Scientist: Our target is an archaeal DUF2258 domain-containing protein. The site is mostly helical, with some loop residues, and the binder is a 92-residue minibinder.

Target sequence: MSAEERLLSTGLVFVAGYAAKIRRTIFAQTRDDISNGVIEKTEVAKAMGNLNATLFKILIEKLNLDKRDVVRVRIPYTIDNGTIKWHWDKLEIEAYRKYEIPNLEEKVKEALSEAEATQ

Starting binder: NKLKLLKFIKFEAEEALDLVKKGEVDEAVDFLEDIYIYGPDKDKDLEEVLKAIEDTIKKAKDYKLDAKELEKFIKKLIKFIEEEIEEEEEEN

This is the structural model for those sequences.
Amino acid sequence: MSAEERLLSTGLVFVAGYAAKIRRTIFAQTRDDISNGVIEKTEVAKAMGNLNATLFKILIEKLNLDKRDVVRVRIPYTIDNGTIKWHWDKLEIEAYRKYEIPNLEEKVKEALSEAEATQ
Amino acid sequence: NKLKLLKFIKFEAEEALDLVKKGEVDEAVDFLEDIYIYGPDKDKDLEEVLKAIEDTIKKAKDYKLDAKELEKFIKKLIKFIEEEIEEEEEEN
């Protein structure tokens, strides 16, 4: 029987780097499984490639995010018979875009001047 | 379709470029290799792009390229992919 469900989470990352973060995370999470022969490195790479291609469709094509946007991707998975099974129905995506503040630089300068005046 | 695959491959090559700009040469090469070997659909319509990726990986490994050298080759790779995308868009 497949073992317990695991969670892949990117944490907060720029969209520009989502696939590299997923690569680092899944290989770190499966390091012992690879060394113990539970799954081959090439099978992990295949599952990662499938996830990354699917996320490109979601993040770029469907959500129209750009590289400077921030996301957090969470997807549970199990290792079953030497393959990774993504639990797609539990995929969670959070997306954030930089809030534009008018006259930000000027407001920051004003605040710094006020701080200096109070010694 | 071919255009979407090219855009995906371009996006991932740009991730490798960012890695190399951070000085992460070995990670960038591994990332490109994973794209080449285990990326989406490797049909013959993408053969030239996949060959260009393979050639970049071989140069990086055979010559033990540093970050600046690898950056130049990845930029050339991305430009080649951009030309393939433009060509595909004109055929639509």

Colleague: Every structure and outcome here is predicted, with no binding measurements behind it. Each variant is compared with the template, the best design so far.

Scientist: Does the F8W, Y38N variant still hold the target as well as the starting design?

Colleague: No, its predicted hold is far weaker. Binder F8, in helix 1, lies against target N52, A53 and F56, while Y38, in helix 2, meets target T42, A45 and K46. The variant cannot be placed reliably, and neither edit can be singled out.

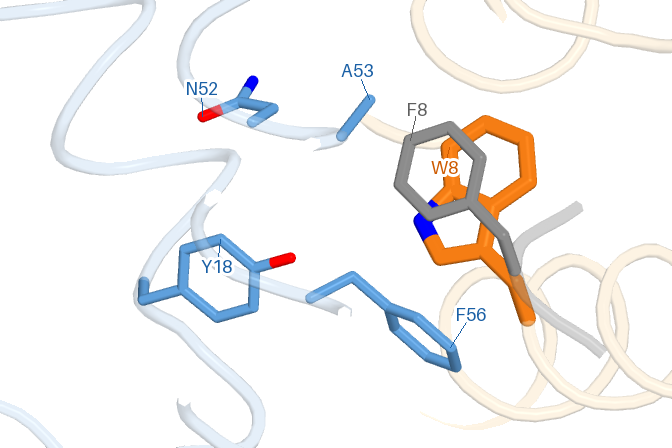
F8W beside target Y18, N52, A53 and F56, with the old side chain gray, the new orange and the target blue. Each close-up shows one of several predicted models, with close polar atoms joined by dashes; a bond that most other predictions lack is treated as absent in the text.

Scientist: Do E27Y and Y38E weaken the interaction?

Colleague: Yes, greatly, the prediction says, leaving no dependable arrangement. Tyrosine cannot keep binder E27's salt bridge to target R24, and glutamate removes the ring at 38. Either loss could matter.

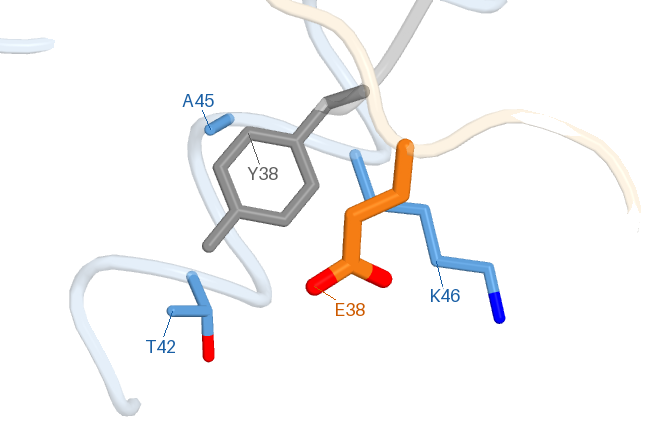
Y38E beside target T42, A45 and K46.

Scientist: Is the F11K, D30A variant tighter or looser than the template?

Colleague: Far looser, as modelled, with its placement uncertain. Binder D30 only grazes target R23, but F11 nestles among target V15, Y18, F56, I60 and K67. A charge probably suits that largely nonpolar patch poorly.

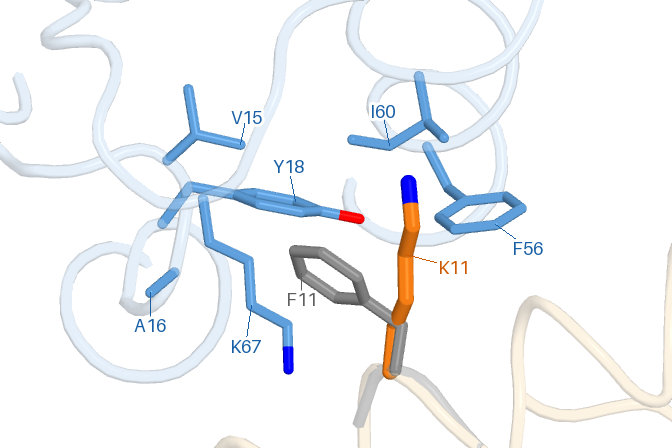
F11K laid onto the earlier pose, near target V15, Y18, F56 and I60.

Scientist: Would F8P, F11V and F31Q compromise the hold?

Colleague: Yes, a severe loss is predicted, and no clear docking emerges. All three remove rings, including binder F31's against target A19 and A20. Proline may also distort helix 1.

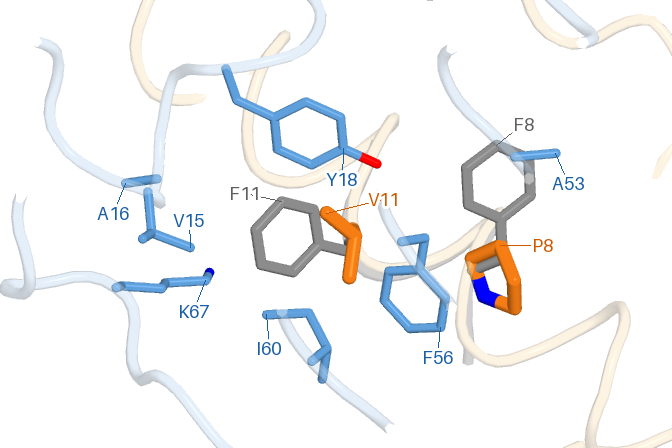
F11V and F8P laid onto the earlier pose, near target Y18, A53, F56 and I60.

Scientist: With F8M, L19V and Y38S, does the binder hold on as well?

Colleague: No, it is expected to hold far less well, and its position is unresolved. Binder L19 merely brushes target A20 and R24, so losing the broad aromatic surfaces at 8 and 38 seems the likelier cause.

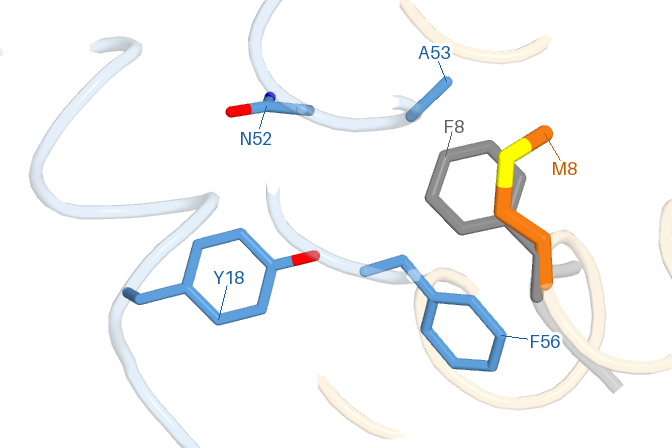
F8M beside target Y18, N52, A53 and F56.

Scientist: Do E14K and Y38F weaken the interaction?

Colleague: Yes, sharply in the prediction, with no trustworthy new contacts to read. Binder E14 forms a salt bridge with target K67, which lysine could turn into repulsion. Y38F removes only a hydroxyl, though its share is not isolated.

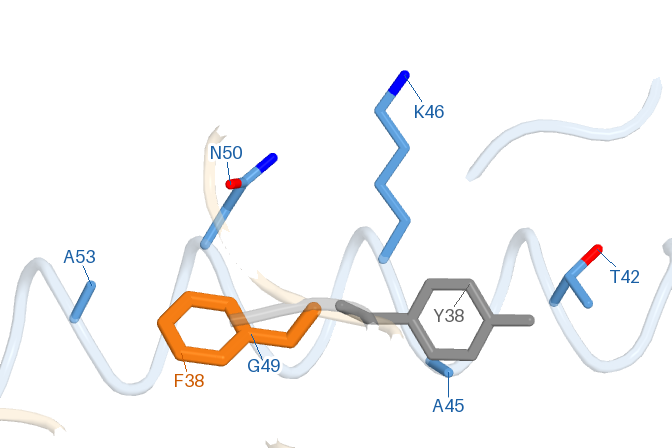
Y38F with target T42, A45, K46, G49, N50 and A53.

Scientist: Is the E15H, D34E, Y38D variant tighter or looser?

Colleague: Much looser by prediction, without a settled pose. Binder E15 hydrogen-bonds to the backbone of target A19 and A20 near a helix start, a favorable place for a carboxylate that histidine may not exploit. D34E keeps the charge that pairs with target R23, while Y38D removes a ring.

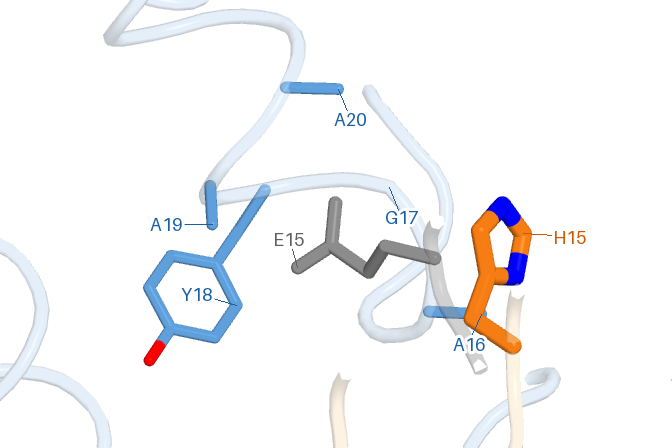
E15H beside target A16 through A20.

Scientist: Would K4S, L19I and D34E compromise the hold?

Colleague: Unlikely; the predicted hold tightens, and this becomes the template. Binder E34 keeps the salt bridge to target R23 and the contact with M48, and its longer chain also reaches target F27 and A45. Binder S4 hydrogen-bonds to target E61, where K4 simply rested, and I19 just skims target A20. The extra reach at 34 plausibly helps, but the edits share the credit.

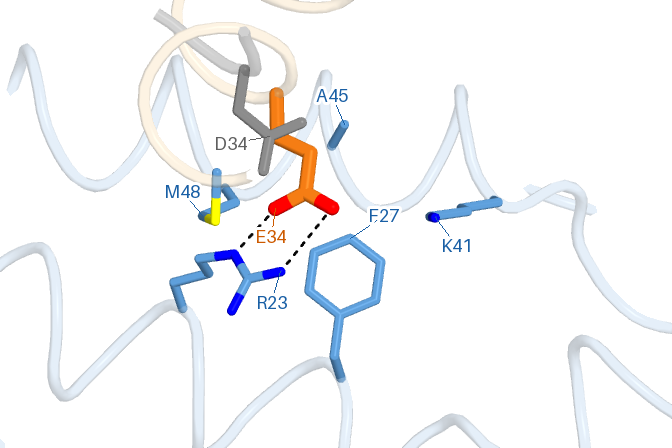
D34E beside target R23, F27, A45 and M48.

Scientist: Does the F31Y, E34V variant hold on as well?

Colleague: No, the modelled hold is weaker, and the binder shifts. V34 still touches target R23 but cannot pair with its charge, a likely cost. Binder Y31 trades target A19 and R23 for A16 and G17.

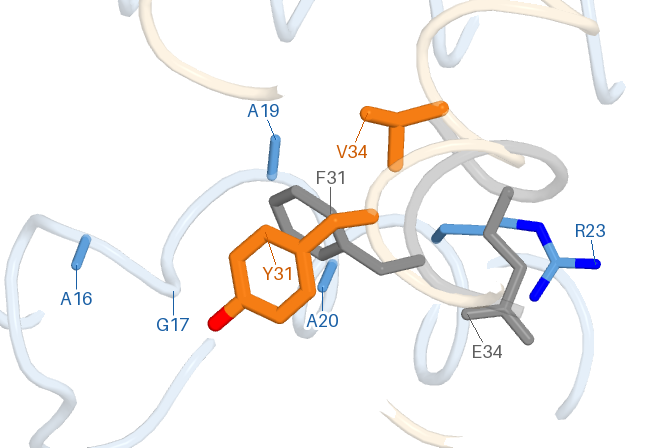
E34V and F31Y near target A16, G17, A19, A20 and R23, with the old binder laid onto the new pose.

Scientist: Do P40K, K61R and E90A weaken the interaction?

Colleague: Yes, the computed loss is large. These positions, in helices 2, 3 and 4, make no lasting target contact before or after. Elsewhere, binder E15 loses its hydrogen bond to target A19, while binder E34 gains one to target N52. Replacing proline might alter the backbone, but the cause is unclear.

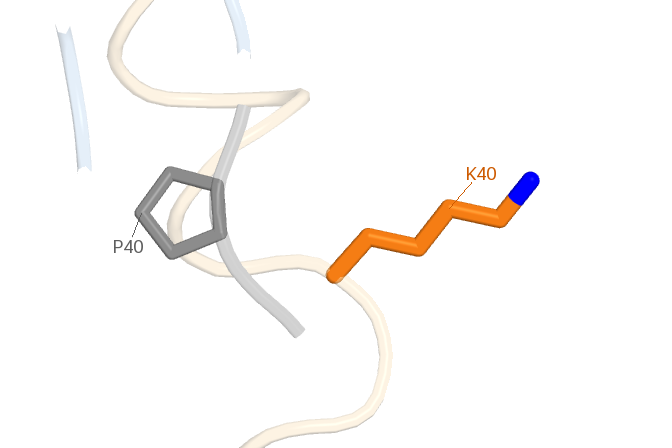
P40K, with the old binder laid onto the new pose and no target residue close enough to draw.

Scientist: Is the E12V, D41A variant tighter or looser?

Colleague: Tighter, as predicted, so both edits join the template. Binder E12 lightly touches target Y18 and A19, whereas V12 has no persistent contact, and neither does loop position 41 in either form. The contacts do not explain the gain.

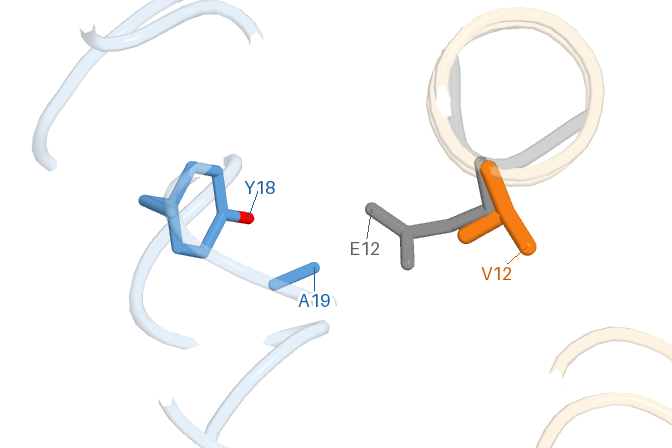
E12V near target Y18 and A19.

Scientist: Would E15D and E27Q compromise the hold?

Colleague: Yes, the expected loss is large. The shorter binder D15 hydrogen-bonds to the backbone of target G17 instead of A19 and A20. Neutral Q27 only grazes target R24, losing the salt bridge. Reach and charge may both matter.

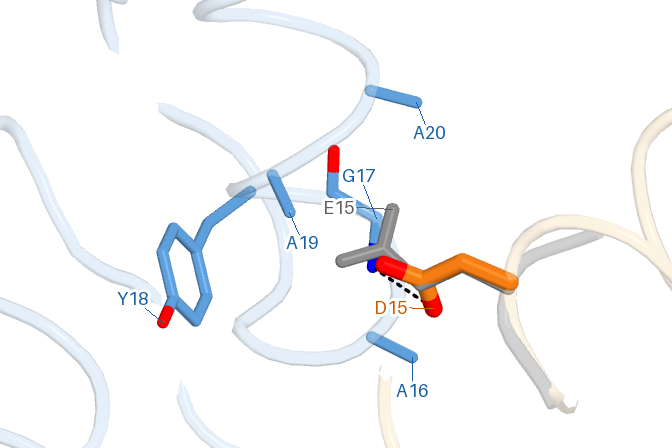
E15D beside target A16 through A20.

Scientist: Does the Y38F, G39A variant hold on as well?

Colleague: Yes, and the predicted hold is even better, so both edits stay. The ring moves from target T42, A45 and K46 to G49, N50 and A53, where small residues may let it lie close. Binder I37 picks up target T42 and K46, and binder F31 gains target M48. A39 has no stable target contact but may steady helix 2. This also casts suspicion on E14K in the earlier pairing with Y38F.

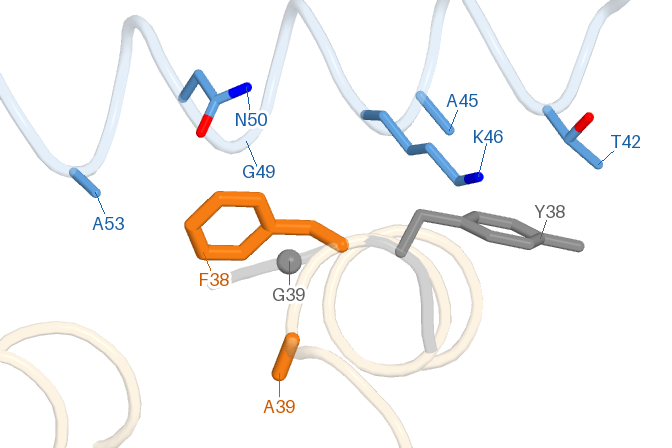
Y38F and G39A with target T42, A45, K46, G49, N50 and A53.

Scientist: Do N1S and I53L weaken the interaction?

Colleague: No, the modelled interaction tightens, and both carry forward. Neither the binder's first residue nor position 53 in helix 3 consistently touches the target, before or after, so contacts offer no explanation.

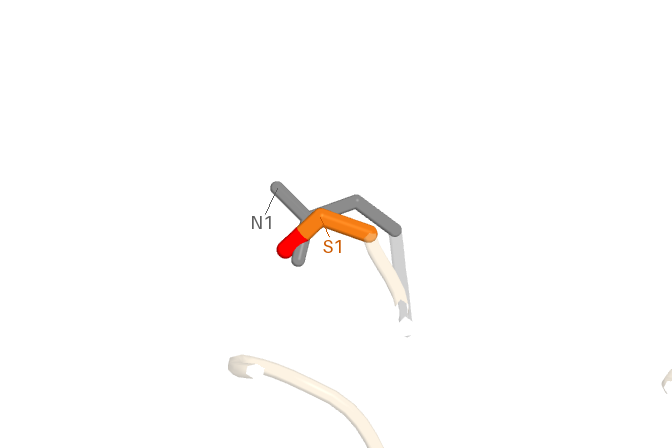
N1S, with no target residue close enough to draw.

Scientist: Is the F8Y, F38T variant tighter or looser?

Colleague: Far looser in the prediction, with no reliable placement. Tyrosine adds a hydroxyl to the ring facing target N52, A53 and F56, and threonine probably cannot cover target G49, N50 and A53 as phenylalanine does.

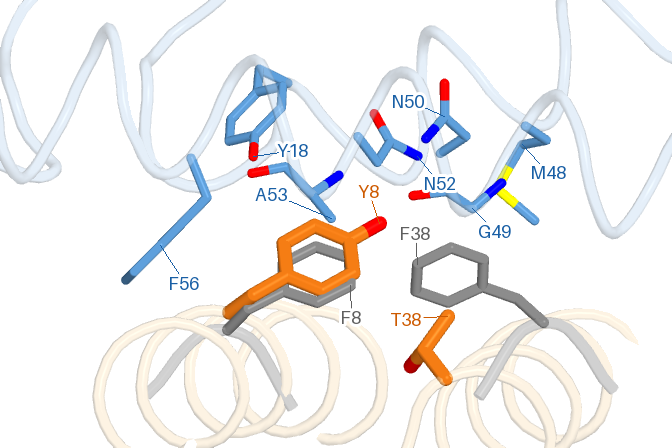
F8Y and F38T laid onto the earlier pose, near target G49, N50, N52, A53 and F56.

Scientist: Would E34Y and F38T compromise the hold?

Colleague: Yes, heavily, by prediction, and the bound arrangement is uncertain. Tyrosine cannot form the salt bridge to target R23, and the ring at 38 is gone again. Both F38T variants fare poorly, though neither isolates that edit.

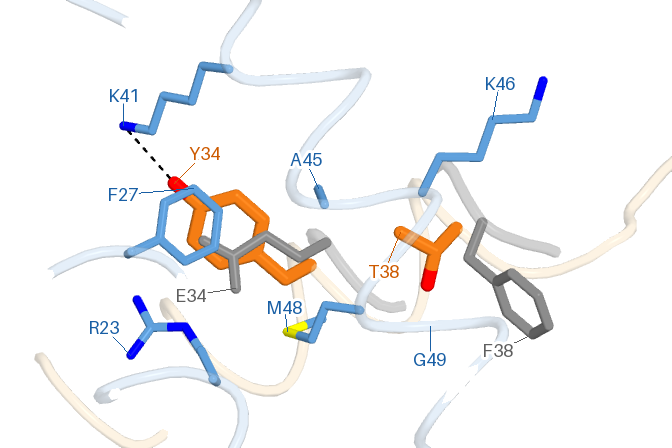
E34Y and F38T near target R23, F27, A45, M48 and G49.

Scientist: Which design is best overall?

Colleague: The one carrying N1S, K4S, E12V, L19I, D34E, Y38F, G39A, D41A and I53L. It is predicted to bind far better than the start, with a confidently modelled interface.

Final binder: SKLSLLKFIKFVAEEALDIVKKGEVDEAVDFLEEIYIFAPAKDKDLEEVLKALEDTIKKAKDYKLDAKELEKFIKKLIKFIEEEIEEEEEEN

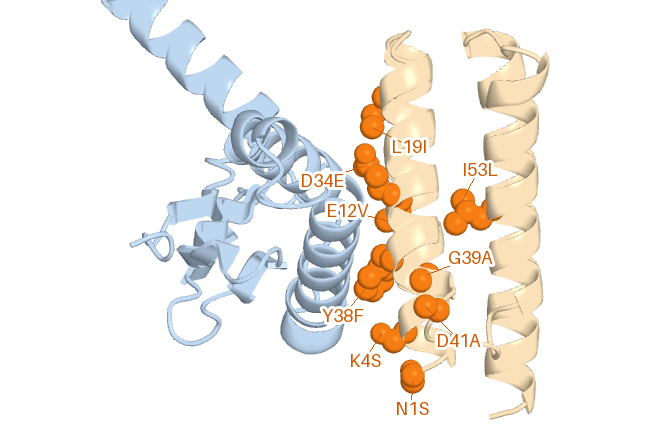
The final complex, with the target pale blue, the binder pale orange and changed side chains as orange spheres.

Scientist: What does this target want from a binder?

Colleague: The predictions favor phenylalanines along helices 1 and 2: binder F8 and F11 around target F56, F31 against target A19, A20 and M48, and F38 over target G49 and A53, alongside binder A39. Around them they favor glutamates: binder E14 for target K67, E27 for target R24, E34 for target R23, and E15 for the target backbone at A19 and A20.

They disfavor swapping those rings for small or charged residues, shortening E15, or removing or reversing the paired charges. Because edits come in groups, each preference is an inference, and even positions away from the interface can change the predicted hold.